# Designing a helical binder for a fungal SWIM-type protein

A tyrosine on one strand of the target, a SWIM-type domain-containing protein from Agaricomycetes, meets both helices of a 67-residue minibinder. Every structure and binding effect described here is computed, not measured.

Target sequence: MTDDFLQKLRHIFPDTLIIAALDLVDRERVIKLQSSWGRTFFEVLGSTGSYTVHPLLPSATPVYCNCPSFTVSVLLSEDLLMCKHVLAVHVAQRLERCSERKIALEDLPSVVARQSNIFLAA

Starting binder: NSREIRREAIFIVKRFQALQQALLEYLLEQLKGKSPEEQEKAVKEFDEKKDALIAAFIEQPRAIRRQ

Modelled complex:
Amino acid sequence: MTDDFLQKLRHIFPDTLIIAALDLVDRERVIKLQSSWGRTFFEVLGSTGSYTVHPLLPSATPVYCNCPSFTVSVLLSEDLLMCKHVLAVHVAQRLERCSERKIALEDLPSVVARQSNIFLAA
Amino acid sequence: NSREIRREAIFIVKRFQALQQALLEYLLEQLKGKSPEEQEKAVKEFDEKKDALIAAFIEQPRAIRRQ
């Protein structure tokens, strides 16, 4: 990864977003979850909890994060192109800095329940 | 304004969570008493339905704006 990539990010995203995403990557907070049935998810560990990033969705916008910023700022107000969690996933993948874990079938109900209970904070 | 956006966000997320919960409950029923092969098939179908549900949620604001 080069400084050229980081400078290109600065043309697209606010500096505060980039700093937050890089902090997540540097602290190894991005976990790539590999399922036994072929699906990949990402968990991003924050200070107060974790959020899930879903890649490769059948949508024009093929990525979703269940964090409040994604719903408010990306989907509704469109103030951001992506939340810090989605950006951190892209950066971590490019830098090969994801921690990898496998999800077995018996883990799926708890994983989905965790993903489903996150909703927008005021 | 930000207050209206936050209210709309809460509303659409609450509905989305209810749909996700229903889909999860359906999966849990489909896994009971099944062979490993049958469970794997149920998970793949669930996974496709979950992706479609998420995609619909993402596209909801865009569809409204394009009408």
């Amino acid at each position: 990864m080069t400084d050229d990539f980081l400078q290109k990010l600065r043309h697209i995203f606010p500096d505060t977003l980039i700093i937050a995403a890089l902090d997540l990557v540097d602290r190894e907070r991005v976990i790539k979850l590999q399922s036994s049935w072929g699906r990949t998810f990402f968990e991003v560990l924050g200070s107060t909890g974790s959020y899930t990033v879903h890649p490769l969705l059948p949508s024009a916008t093929p990525v979703y994060c269940n964090c409040p910023s994604f719903t408010v700022s990306v989907l509704l107000s469109e103030d951001l192109l992506m939340c810090k969690h989605v950006l951190a996933v892209h950066v971590a993948q490019r830098l090969e800095r994801c921690s990898e874990r496998k999800i077995a079938l018996e883990d799926l109900p708890s994983v989905v329940a965790r993903q489903s209970n996150i909703f927008l904070a005021a | 304004n930000s207050r209206e956006i936050r209210r709309e966000a809460i509303f659409i997320v609450k509905r989305f969570q209810a749909l996700q919960q229903a889909l999860l409950e359906y999966l849990l029923e489909q896994l009971k008493g099944k062979s490993p092969e049958e469970q794997e098939k149920a998970v793949k179908e669930f996974d496709e339905k979950k992706d479609a549900l998420i995609a619909a949620f993402i596209e909801q604001p865009r569809a409204i704006r394009r009408q």

That tyrosine is target Y64. Residues belong to the binder unless marked as the target's.

## Q20L + L24R + I54L

Q20 touches target S116, L24 meets target V112, and I54 nestles against target H54, L57 and Y64. True or false: these substitutions cost binding?

Prediction: True, by a wide margin. No reliable complex emerges, perhaps because arginine brings charge to a nonpolar patch. The starting design stays.

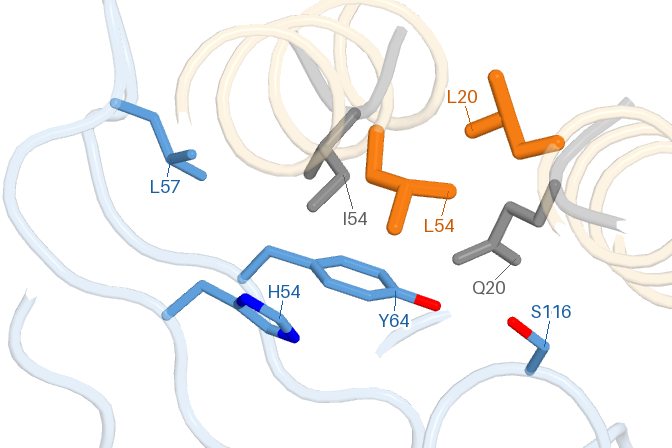
I54L and Q20L are overlaid on the earlier pose near target H54, L57, Y64 and S116, with old side chains gray, new ones orange and target residues blue. The close-ups each come from a single predicted structure, whose polar contacts are dashed; the text follows the consensus of the predictions, so the two can differ.

## V13L + D51P

V13 touches target T71, while D51 forms a salt bridge with target R39. True or false: binding changes very little?

Prediction: False; modelled binding deteriorates sharply, and the binder's placement is uncertain. Proline removes the charge and probably distorts helix 2.

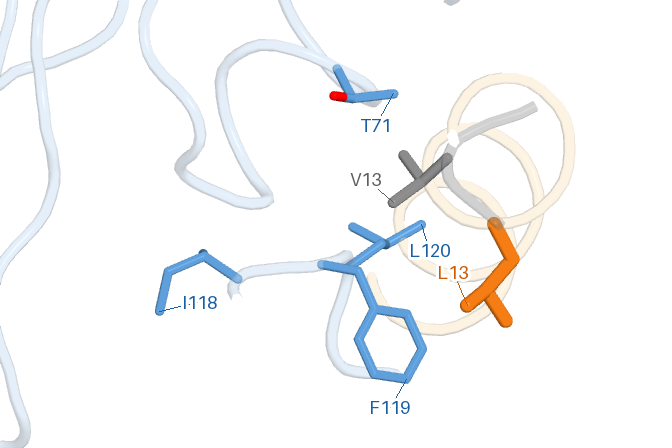
V13L is overlaid on the earlier pose near target T71, I118 and L120.

## Q17Y + P61L + R62H

Q17 grazes target S116, P61 rests on target L75 and L76, and R62 hydrogen-bonds to target T61. Is the effect on affinity positive, negative or null?

Prediction: Null, most likely. Y17 settles against target S116, L61 keeps proline's partners, and H62 trades the hydrogen bond for contact with target L75. Gains and losses may cancel.

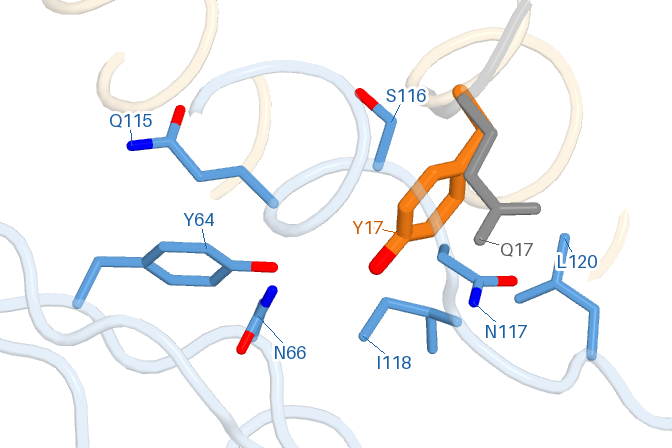
Q17Y is shown with target S116, N117 and I118.

## A9V + Q17T

In helix 1, A9 only brushes target L76, as Q17 does target S116. Does the binder bind better?

Prediction: No, it is expected to bind worse. V9 reaches target L76 while I5 and E8 lose it, suggesting that the added bulk nudges the helix.

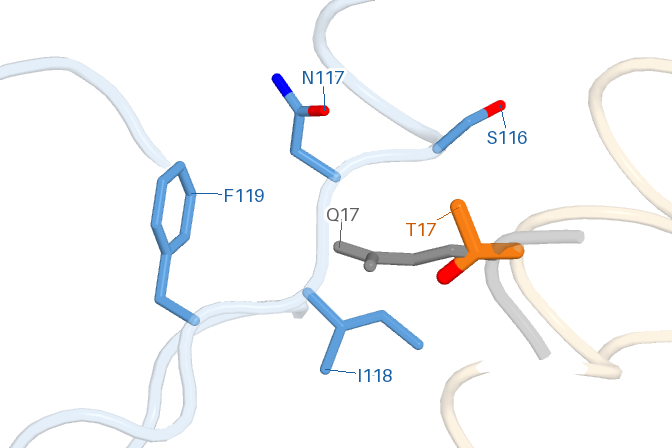
Q17T appears beside target S116 and I118.

## S2K + L28I + K50Q

S2 has no lasting contact, L28 touches target P109, and K50 meets target V112 and hydrogen-bonds to target Q115. Would you expect a tighter hold?

Prediction: Yes, computed binding improves, and all three substitutions carry forward. K2 stays free, I28 keeps its partner, Q50 keeps the hydrogen bond, and L31 gains target L105. Neutral glutamine may be easier to bury than lysine, though its contribution is not isolated.

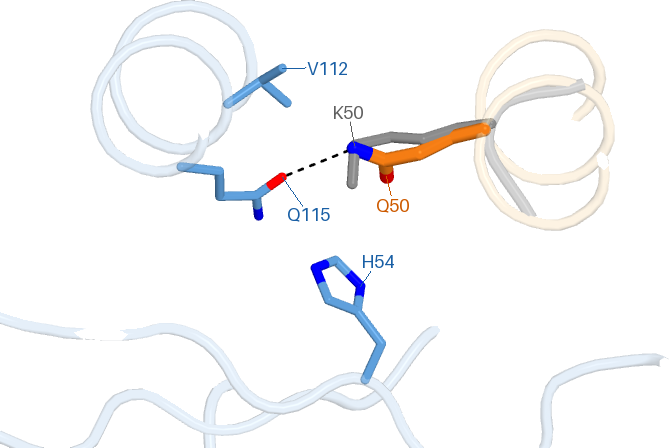
K50Q is shown with target H54, V112 and Q115.

## E40R + F46L + I54H

Along helix 2, E40 skims target W37, F46 contacts target V112, and I54 meets target H54, L57 and Y64. True or false: some binding is lost?

Prediction: True, the predicted loss is large, with no dependable pose. Histidine may be too polar for position 54, but any of the three could be responsible.

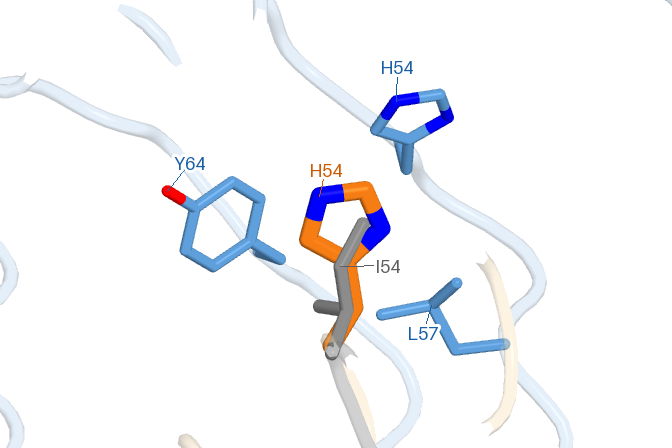
Binder I54H appears with target H54, L57 and Y64.

## I12S + F16Y + L31N

Along helix 1, I12 touches target L76, F16 target Y64, and L31 target L105 and P109. True or false: binding stays close to that of the best design so far?

Prediction: False; modelled binding falls steeply, leaving no trustworthy complex. Three more polar side chains together may weaken this helix's packing.

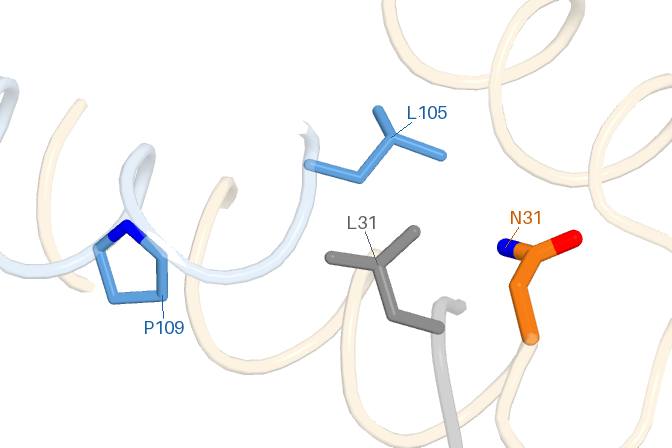
L31N is drawn with target L105 and P109.

## F46I + D47E + I54L

F46 meets target V112, D47 bonds to target W37 and R39, and I54 lies against target Y64. Positive, negative or null for affinity?

Prediction: Strongly negative, most likely. E47 and L54 keep their partners, but I46 loses contact, and I12, V13 and F16 lose theirs. Similar chemistry in different shapes may shift how the helices sit.

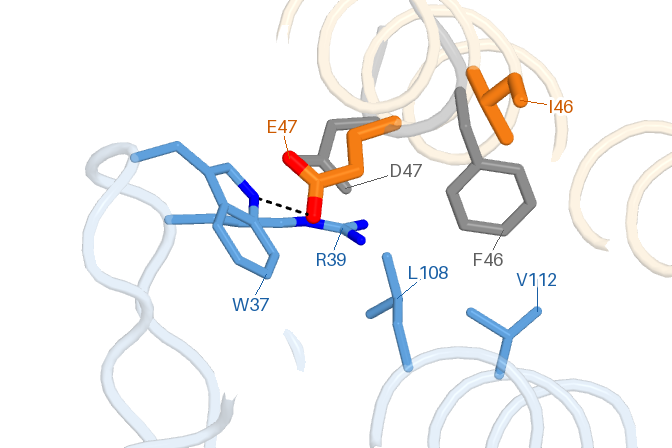
D47E and F46I appear with target W37, R39, L108 and V112.

## K44N + F57W + R65K

K44 lies on target W37, F57 meets target Y64 and L75, and R65 pairs with target E78. Does binding go up?

Prediction: No, computed binding is far worse. The pose is too uncertain to read contacts from, though tryptophan may be too bulky at position 57.

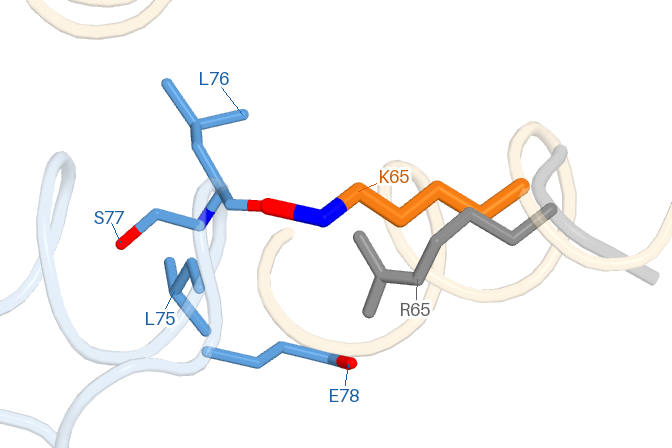
R65K is shown near target L75, L76 and E78.

## D47Q + I58Q

D47 hydrogen-bonds to target W37 and forms a salt bridge with target R39; I58 touches target T61 and Y64. In your view, does this design stick better?

Prediction: No, predicted binding is much weaker. Q47 still touches target R39 but loses both bonds. Q58 adds hydrogen bonds to target T61 and the target V63 backbone, which may not repay that loss and the burial of an amide.

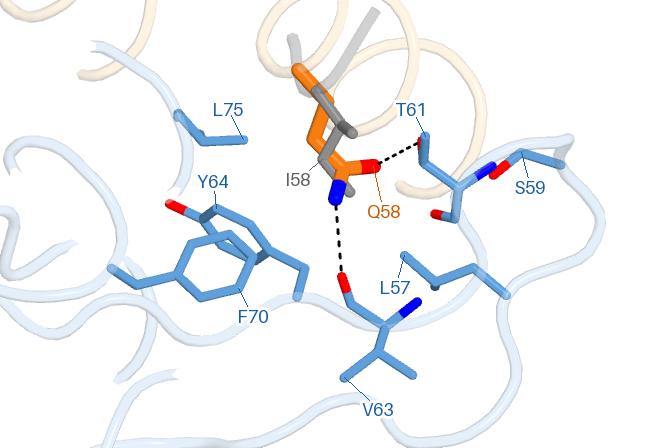
I58Q appears among target T61, V63, Y64 and L75.

## K2E + I10W + R62K

K2 has no regular partner, I10 rests on target L120, and R62 hydrogen-bonds to target T61. True or false: these substitutions sacrifice binding?

Prediction: False; modelled binding is retained, though nothing carries forward. E2 stays free, W10 only grazes target L120, and K62 preserves the hydrogen bond. These positions seem tolerant.

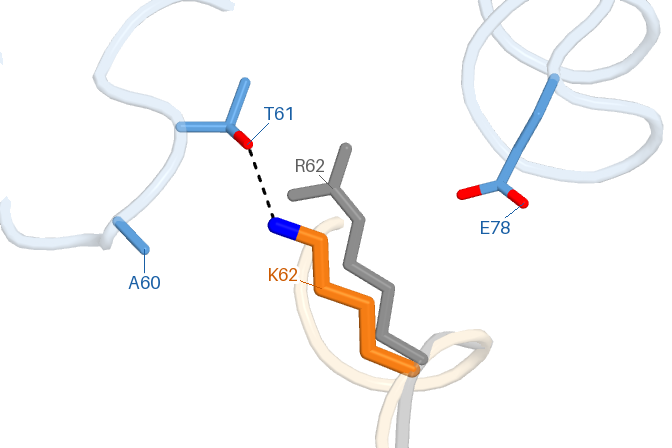
R62K is drawn with target A60, T61 and E78.

## Q21M + E59L

Q21 brushes target S116, while E59 touches target S59 and hydrogen-bonds to the target A60 backbone. True or false: binding hardly changes?

Prediction: False; computed binding drops greatly. M21 rests on target S116, but L59 leaves the target loop and A55 loses target P58. Leucine's side chain cannot hydrogen-bond, so an anchor may be missing.

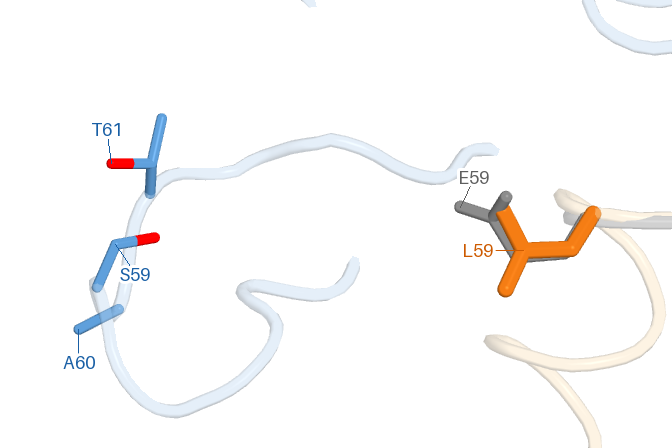
E59L is shown beside target S59, A60 and T61.

## F57H + P61I + R62K

Late in helix 2, F57 meets target Y64 and L75, P61 touches target L76, and R62 bonds to target T61. How would you rate the effect on affinity?

Prediction: Positive, most likely, making this the best design so far. H57 keeps target Y64, K62 keeps the hydrogen bond, and I61 spans target T71, L75 and L76. I58 and I64 also gain contacts with those leucines. Isoleucine may suit this patch, but the earlier design containing P61L shows no gain, so replacing proline may not suffice.

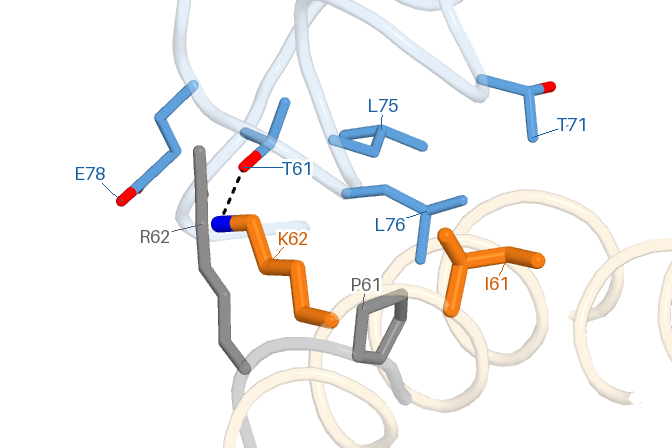
P61I and R62K appear with target T61, T71, L75 and L76.

## I28M + L31P + R65M

I28 touches target P109, L31 meets target L105, and R65 bonds to target E78 and the target L75 backbone. Is binding any better?

Prediction: No, predicted binding stays about the same, and the design is set aside. P31 loses contact and M65 keeps only target L76. M28 takes over target L105, possibly compensating.

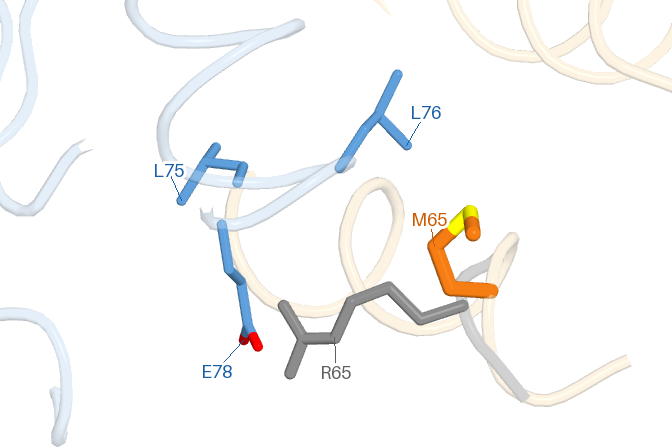
R65M is drawn near target L75, L76 and E78.

## Q17F + I28K + K62E

Q17 hydrogen-bonds to the backbone of target S116 and I118, I28 touches target P109, and K62 bonds to target T61. Do you expect a firmer grip?

Prediction: No, modelled binding stays roughly level, and these substitutions are dropped. F17 swaps hydrogen bonds for packing, perhaps an even trade, while K28 and E62 keep their partners.

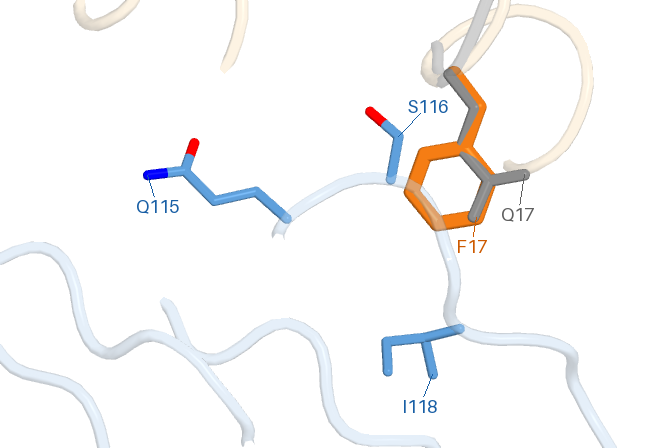
Q17F is shown with target Q115, S116 and I118.

## Q20H + L31M

In helix 1, Q20 skims target Q115 and S116, and L31 rests on target L105. True or false: this pair costs binding?

Prediction: False; the design gains predicted binding and is kept. H20 makes only faint contact, while M31 spans target L105 and P109, and E40 and F46 gain contacts nearby. Flexible methionine may fit this nonpolar surface better, though neither substitution is tested alone.

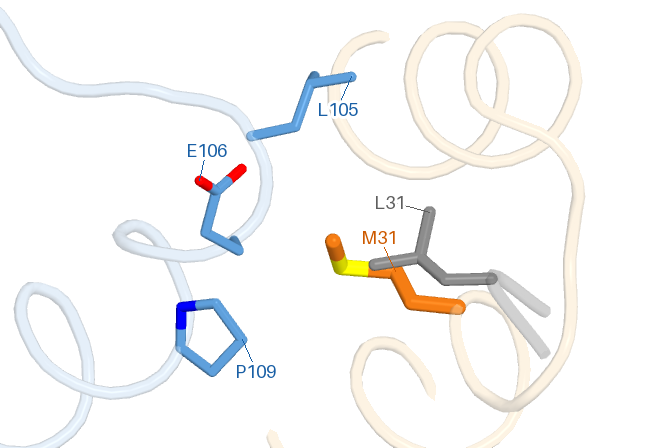
L31M appears beside target L105, E106 and P109.

## S2K + Q20H + L28I + L31M + K50Q + F57H + P61I + R62K

The best design overall carries these substitutions and is predicted to bind far better than the start, with a confidently modelled interface.

Final binder: NKREIRREAIFIVKRFQALHQALLEYLIEQMKGKSPEEQEKAVKEFDEKQDALIAAHIEQIKAIRRQ

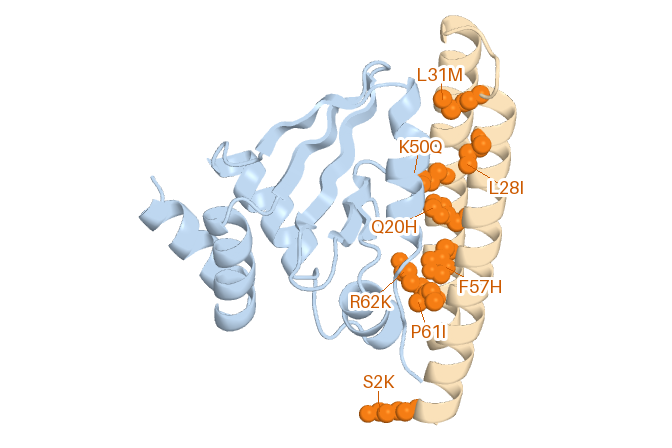
The whole complex shows the target in pale blue and the binder in pale orange, with substituted side chains as orange spheres.

## What this target wants

The predictions favor nonpolar side chains on three patches: I54 and I58 around target Y64; I61 and I64 at the target L75–L76 pair; and L24, L27, I28, M31, V43 and F46 along the target helix from L105 to A113. They also favor acidic D47 and D51 beside target R39, neutral Q50 at target Q115, H57 against target Y64, and keeping E59. Positions 2 and 62 accept either charge.

Because substitutions come in groups, individual blame is tentative. Still, the predictions argue against proline at 51, arginine at 24, tryptophan at 57, a polar residue at 58, and reshaping F46 or I54, even conservatively.